# Mutating a nanobody against an archaeal ArsR-type protein

The target is an HTH arsR-type domain-containing protein from Archaea, possibly a single domain of it.

Target sequence: MEEETNLVKFFGDNPFVRILDSLIDNIGEDYSKKEIQELAGISKASLFSHWAKLEGLNLVKVTRVFGKTKLFTLNTKSQLIKDILKFEARMIEETIPKETISVKA

Starting nanobody: QVQLVESGGGLVQPGGSLRLSCAASGFTFGITAMYWVRQAPGKGPEWLSHMFPRLGLTKYTDSVKGRFTISRDNAKNTLYLQMNSLKPDDTAVYYCVAQLRREPGIFYWGQGTQVTVSS

In silico complex, binder last:
């Protein structure tokens, strides 16, 4: 069971955001669409319905091709991705002095 | 399980330098927001510096800006705080703190390392 990230809290829990969360968690790694579907915990239909938007906004890029299979990674050079990561960082900053739970590690 | 172990504290003269280290384990270090927090006797915690993964973004409080530098070594799962031009007011217990993306309401604290700046 995955806990909510700040992106899910702000934008809602939907397949598009779940895909982003999964790629951010695994930044620097590449995956097939099937592997991304599994990482995000979404249906094949949901992946298909949102994939064109991810590509159209340049949020993902192809890294390797094996025959007909493409591997994708989060496009960290995209200004939109940079802004999404900064937004998440800002949400973290806004919560630091407030209702947080401290745990001794 | 999340583990954070600070080291490198000690006694130093005003104007001196120290480098703190925080060995991290039990989570994916390279995607985790990391912080240095200090607590002086009789005062509340002061959040000194933030380091957010993969953004190159760091922030510092005014009291340490220009004197302290946060850095990370992802290959060693280690966070650092370089402290220069130390002042008696910097005397405190310094904590390494982590906030995991999947648990944004929870901050994990290390045991702390004592820094004492005295002439």
């Amino acid at each position: 069971m995955e806990e909510e990230t700040n992106l899910v809290k702000f934008f809602g829990d939907n397949p598009f955001v779940r895909i982003l969360d999964s790629l951010i968690d695994n930044i620097g790694e590449d995956y097939s669409k099937k592997e991304i579907q599994e990482l995000a915990g979404i249906s094949k239909a949901s992946l298909f319905s949102h994939w064109a938007k991810l590509e159209g906004l340049n949020l993902v890029k192809v890294t390797r091709v094996f025959g007909k299979t493409k591997l994708f990674t989060l496009n960290t050079k995209s200004q939109l991705i940079k802004d999404i990561l900064k937004f998440e960082a800002r949400m973290i900053e806004e919560t630091i002095p407030k209702e947080t739970i401290s745990v001794k590690a | 399980q999340v583990q954070l172990v600070e080291s490198g504290g000690g006694l130093v003269q005003p104007g001196g330098s120290l480098r703190l280290s925080c060995a991290a384990s039990g989570f994916t270090f390279g995607i985790t927001a990391m912080y240095w927090v200090r607590q002086a006797p009789g005062k509340g915690p002061e959040w000194l510096s933030h380091m957010f993964p993969r953004l190159g973004l760091t922030k510092y409080t005014d009291s340490v800006k220009g004197r302290f530098t946060i850095s990370r070594d992802n290959a060693k799962n280690t966070l650092y705080l370089q402290m220069n031009s130390l002042k008696p007011d910097d005397t405190a217990v310094y904590y390494c703190v982590a906030q995991l993306r999947r648990e944004p309401g929870i901050f994990y604290w290390g045991q702390g390392t004592q820094v004492t700046v005295s002439s």

All structures here are modelled, and all effects on binding are predicted from those models rather than measured. Numbering is sequential along each chain, not an antibody scheme.

In the starting design, CDR3 residues Arg101 and Arg102 form salt bridges with an acidic group of target residues: Glu2, Asp21, Asp25 and Glu88. CDR2 lies along a target helix, with binder Phe52 against its Ala89, Ile92 and Glu93, while binder Tyr35, Trp47 and His50 gather around target Ile96. The end of CDR3 and the adjoining framework make backbone hydrogen bonds to the target's C-terminal tail.

Each mutant is compared with the parent sequence, the best design so far.

## 1. Arg101→Ser and Ile106→Trp

This CDR3 double mutant ranks far lower and is dropped. In the parent sequence, Arg101 bridges to target Asp21, Asp25 and Glu88, and Ile106 rests on target Val103. The mutant cannot be placed reliably. Losing those salt bridges is a plausible cause, though the bulky tryptophan may also contribute.

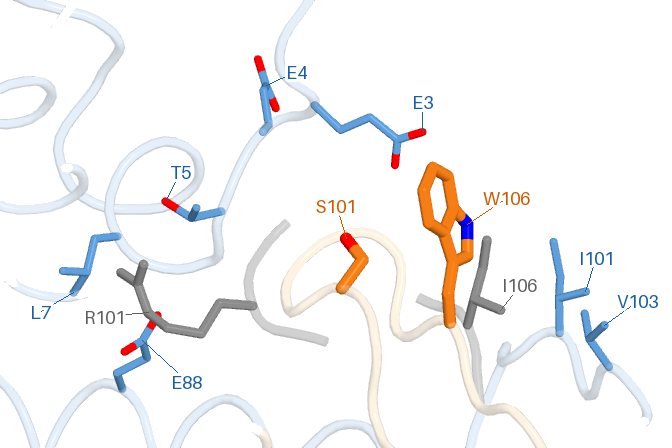
Arg101→Ser and Ile106→Trp overlaid on the parent's pose, with old side chains gray, new ones orange, and target residues including Glu88 and Val103 blue. In every panel, a dashed line is a polar contact in that particular model; the discussion ignores those that don't recur across predictions.

## 2. Arg102→Gln

Predicted affinity is lower with glutamine, so the parent sequence stands. Binder Arg102 pairs with target Glu2 and Asp25 and touches Thr5. Glutamine is polar but uncharged, which suggests that charge matters here, although the mutant's binding geometry is uncertain.

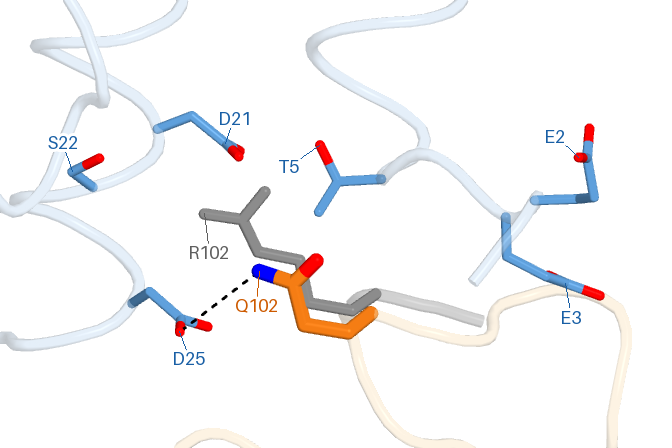
Arg102→Gln near target Glu2, Thr5 and Asp25.

## 3. Phe52→Ile

This CDR2 mutation is expected to enhance affinity and is carried forward. Both side chains contact target Ala89, Ile92 and Glu93, so the contacts alone do not explain the gain. The smaller, branched hydrocarbon may fit the helix surface more comfortably.

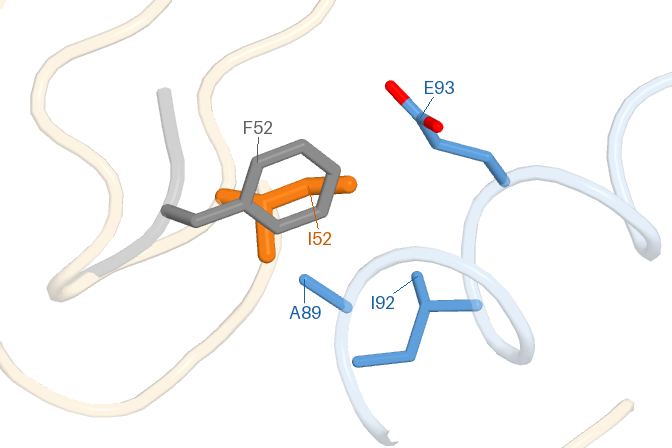
Phe52→Ile beside target Ala89, Ile92 and Glu93.

## 4. Tyr35→His

Histidine at this CDR1 position ranks about the same and is not adopted. Either ring lies against target Ile96, and nearby packing shifts only a little. The site appears to tolerate a smaller, more polar ring.

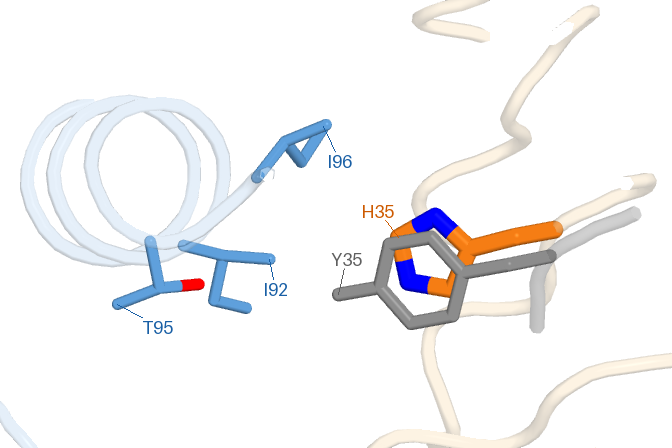
Tyr35→His with target Ile92, Thr95 and Ile96.

## 5. Arg102→Leu

Leucine is expected to reduce affinity sharply, and arginine stays. The mutation removes the CDR3 charge that pairs with target Asp25, and no dependable pose emerges. With both a polar and a hydrophobic replacement ranking lower, the positive charge is probably what counts.

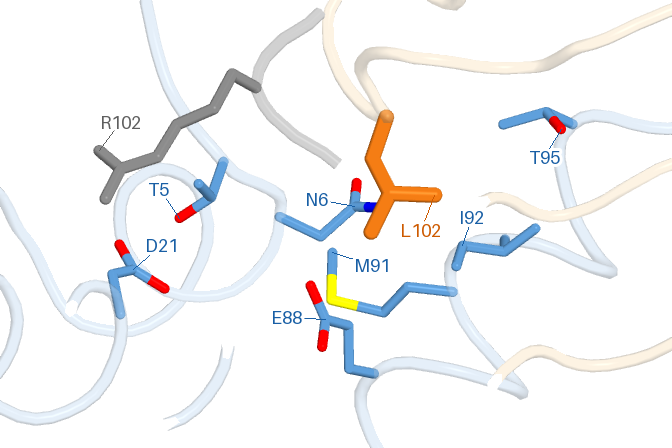
Arg102→Leu overlaid on the parent's pose, with target Thr5, Asp21 and Glu88.

## 6. His50→Arg and Glu103→Val

Predicted affinity is much lower for this pair, and neither mutation is kept. In CDR2, Arg50 trades histidine's contact with target Ile96 for a salt bridge to Glu93. In CDR3, Val103 meets target Glu3, where glutamate only grazed Glu2 and Glu4. Binder Ile52 also loses target Ala89 and Ile92. The lost hydrophobic packing may outweigh the new bridge, but neither mutation can be blamed alone.

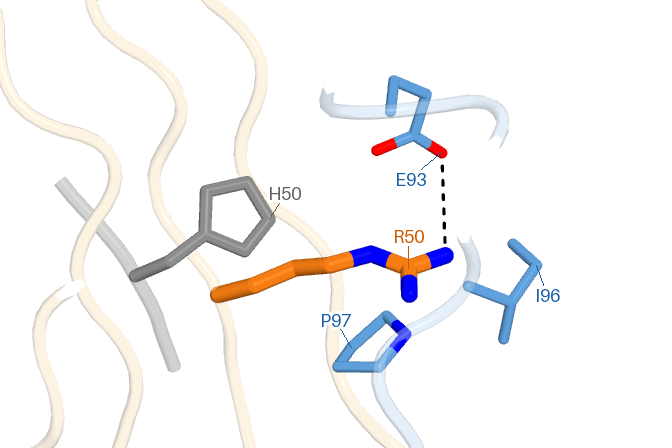
His50→Arg beside target Glu93, Ile96 and Pro97.

## 7. Arg54→Pro

The proline mutant ranks higher and becomes the parent sequence. Arginine at this CDR2 position touches target Leu85, whereas proline reaches both Leu85 and Ile27. Neighboring binder Leu55 moves from target Ala89 onto Leu85. An uncharged side chain likely suits this hydrophobic patch better.

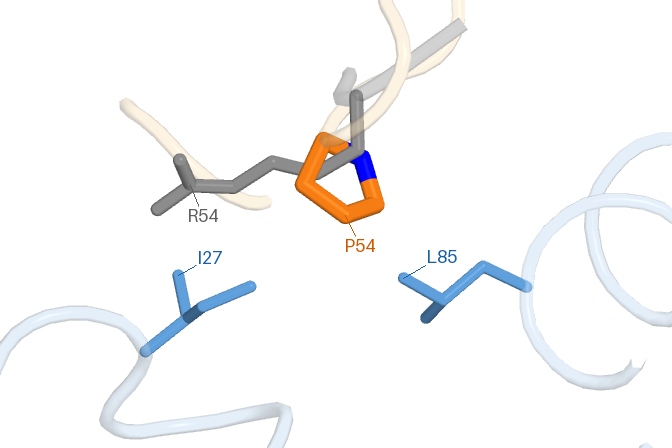
Arg54→Pro with target Ile27 and Leu85.

## 8. Thr28→Lys and Pro53→Gly

Predicted affinity is higher with these two mutations, and both are kept. In CDR1, Thr28 only brushes target Asp25, while the longer lysine hydrogen-bonds to that residue's backbone and to Asn26. CDR2 position 53 has no consistent target contact before or after, though binder Leu55 and Leu57 gain target Lys82 and Arg90, respectively. The benefit could come from the hydrogen bonds, a more flexible CDR2, or both.

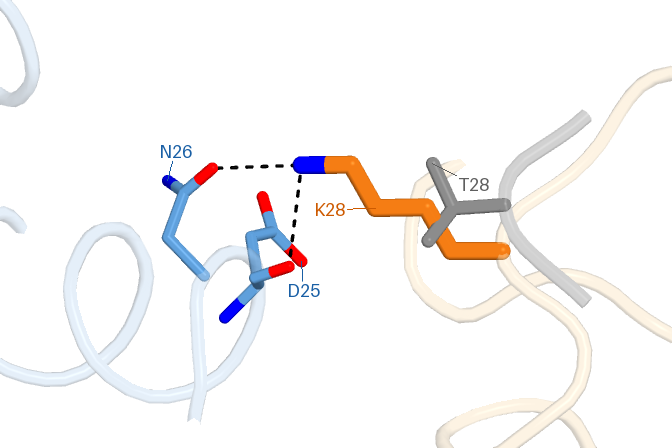
Thr28→Lys beside target Asp25 and Asn26.

## 9. Ile106→Phe

Phenylalanine leaves predicted affinity essentially unchanged, so isoleucine remains. In the current parent sequence, this CDR3 position makes no lasting contact with the target, and the aromatic ring finds none either.

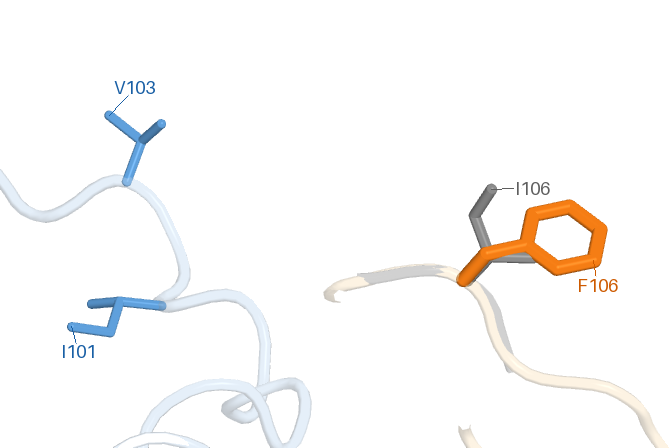
Ile106→Phe with target Ile101 and Val103.

## 10. Lys28→Arg

Arginine ranks about level with lysine, which is retained. Both hydrogen-bond to target Asn26 and the backbone of Asp25, so either long, positively charged donor seems to serve in CDR1.

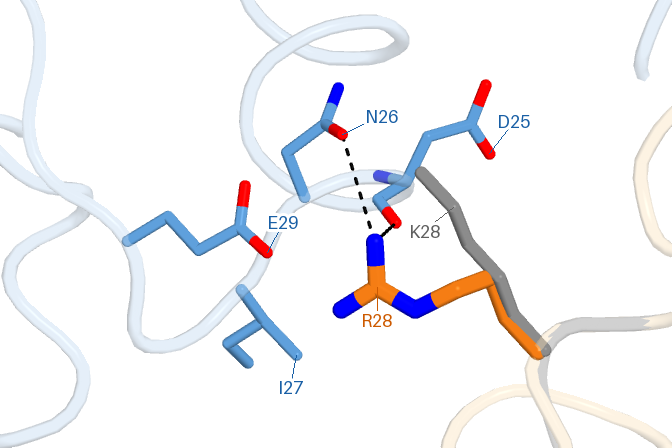
Lys28→Arg near target Asp25, Asn26 and Glu29.

## 11. Phe107→Tyr

Little change in affinity is expected from this CDR3 mutation, and it is set aside. Phenylalanine leans on target Thr95, while tyrosine hydrogen-bonds to that residue's backbone and touches Pro97. Binder Gln99 meanwhile loses its own hydrogen bond to Thr95, so the gain and loss may cancel.

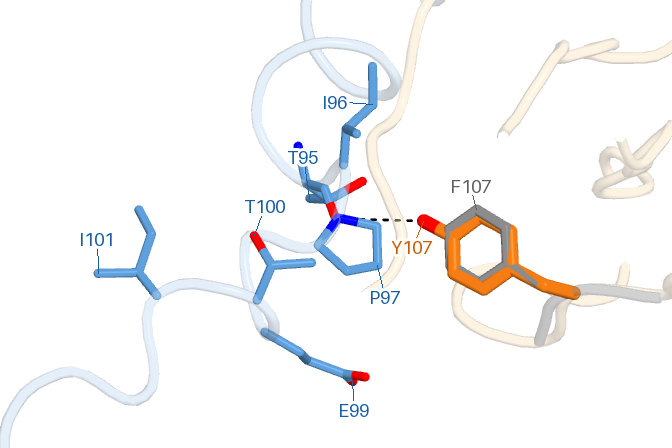
Phe107→Tyr beside target Thr95 and Pro97.

## 12. Ile52→Thr and Leu55→Glu

This CDR2 pair ranks far lower and is discarded. Ile52 and Leu55 together cover the target helix from Lys82 to Glu93, but their polar replacements hardly reach it. Glutamate forms no salt bridge despite nearby target Lys82 and Lys86. The helix face seems to prefer hydrocarbon, although the two mutations' effects cannot be separated.

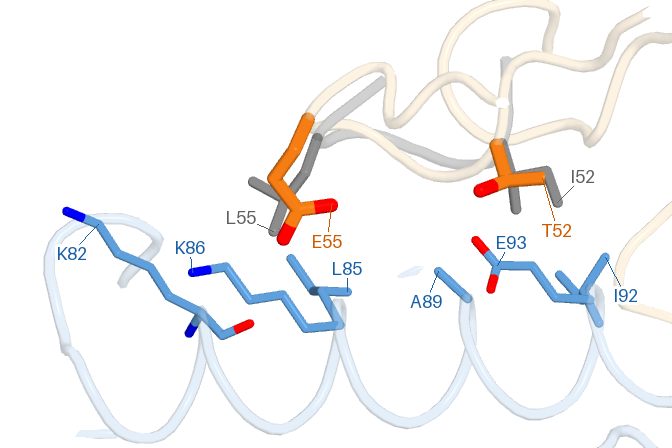
Ile52→Thr and Leu55→Glu with target Lys82, Leu85, Lys86, Ala89 and Ile92.

## 13. Pro54→Tyr

Predicted affinity holds about steady with tyrosine, and proline stays. Tyrosine keeps the contacts with target Ile27 and Leu85 and adds Thr76. Covering this patch therefore seems more important than proline's rigid backbone.

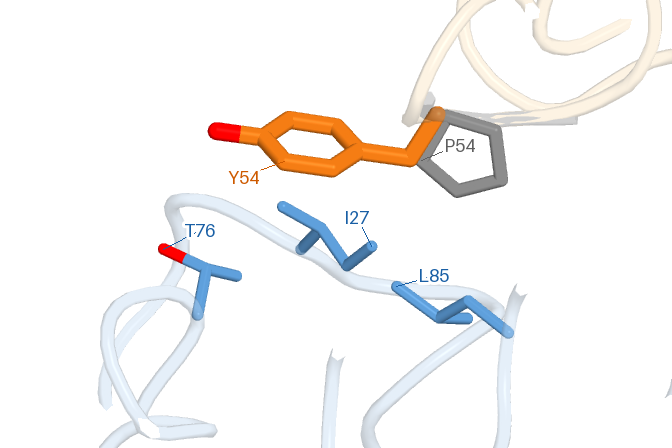
Pro54→Tyr near target Ile27, Thr76 and Leu85.

## 14. Glu103→Ser

The serine mutant ranks much like the parent sequence and is not taken up. Neither side chain engages the target consistently, which may be why removing a negative charge from CDR3 matters little, even near the target's acidic N-terminus.

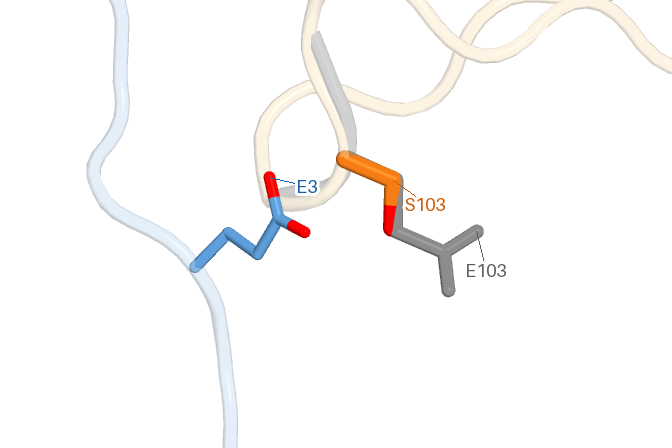
Glu103→Ser with target Glu3.

## 15. Arg101→Lys

Lysine is expected to reduce affinity, so arginine is retained. Lysine preserves the salt bridges to target Asp21 and Asp25 and the hydrogen bond to the Asp21 backbone, but loses Glu88. Charge alone appears insufficient: arginine's broad guanidinium group can probably span acids that a single amino group cannot.

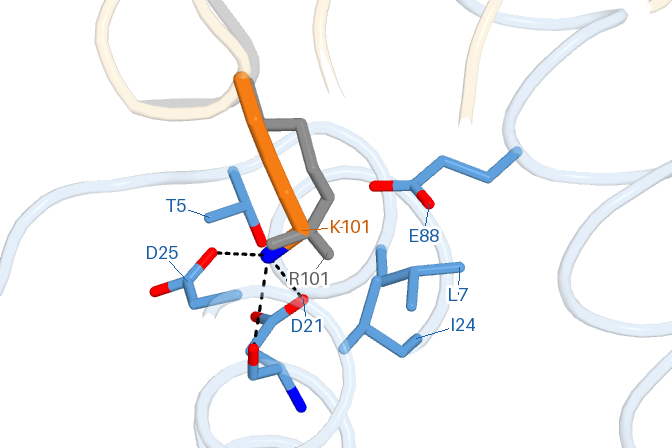
Arg101→Lys among target Asp21, Ile24, Asp25 and Glu88.

## 16. Pro54→Asp and Leu55→Phe

Predicted affinity is far lower for this CDR2 double mutant, which is dropped. Asp54 loses target Leu85 and only skims Ile27. Phe55 keeps target Leu85 but gives up leucine's contacts with Lys82 and Lys86. A charge beside the hydrophobic patch, a poorly fitting ring, or both could be responsible.

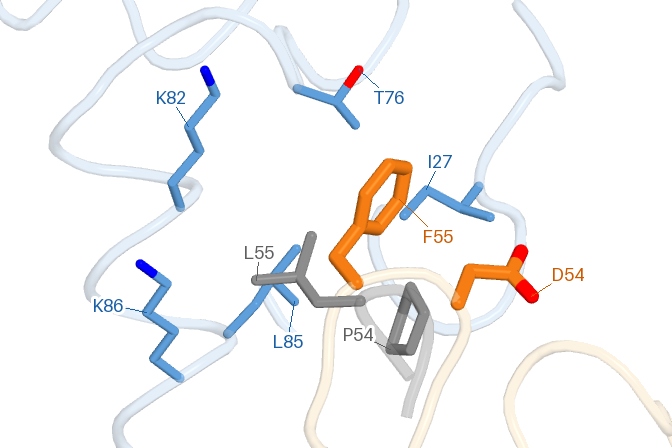
Pro54→Asp and Leu55→Phe with target Ile27, Lys82, Leu85 and Lys86.

## 17. Tyr108→Arg

Arginine makes no appreciable difference to the ranking, and the parent sequence stands. Neither residue at this CDR3 position holds a steady contact with the target, consistent with a tolerant site.

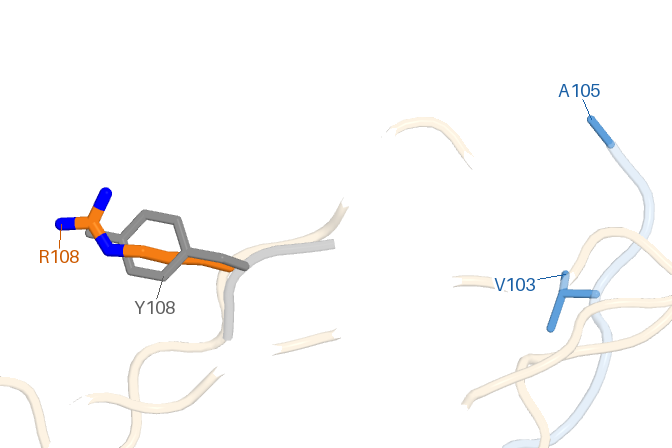
Tyr108→Arg with target Val103 and Ala105.

## The final design and what the target favors

The best design carries Thr28→Lys, Phe52→Ile, Pro53→Gly and Arg54→Pro. It ranks far higher than the starting design, and its interface is predicted with confidence.

Final nanobody: QVQLVESGGGLVQPGGSLRLSCAASGFKFGITAMYWVRQAPGKGPEWLSHMIGPLGLTKYTDSVKGRFTISRDNAKNTLYLQMNSLKPDDTAVYYCVAQLRREPGIFYWGQGTQVTVSS

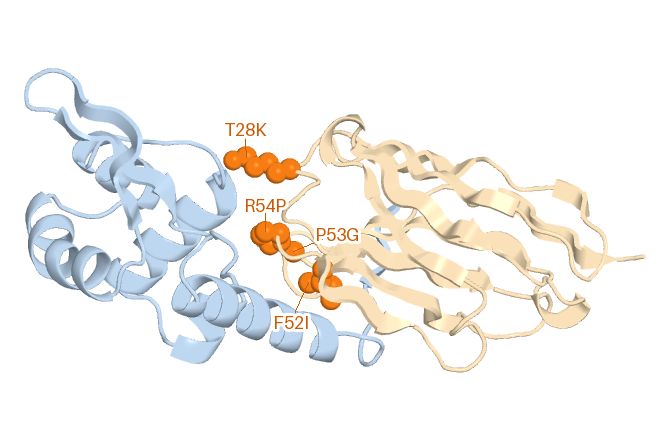
The final complex, with the target pale blue, the binder pale orange and the mutated side chains as orange spheres.

Against the target's acidic patch, the predictions favor arginine at binder positions 101 and 102. Even lysine ranks lower at 101, as do the neutral residues tried at 102. At binder position 28, lysine or arginine can hydrogen-bond to target Asp25 and Asn26, though the gain there is seen only together with Gly53.

Along the target helix, the predictions favor hydrophobic packing from CDR2: isoleucine at 52, proline or tyrosine at 54, and leucine at 55. Binder Tyr35, Trp47 and His50 complete this surface around target Ile96. Polar or acidic replacements at 52, 54 and 55 that sacrifice packing look best avoided, as does arginine at 50, although that evidence comes from double mutants. Binder positions 103, 106 and 108 lack steady contacts, and the single mutations tried there offer no predicted gain.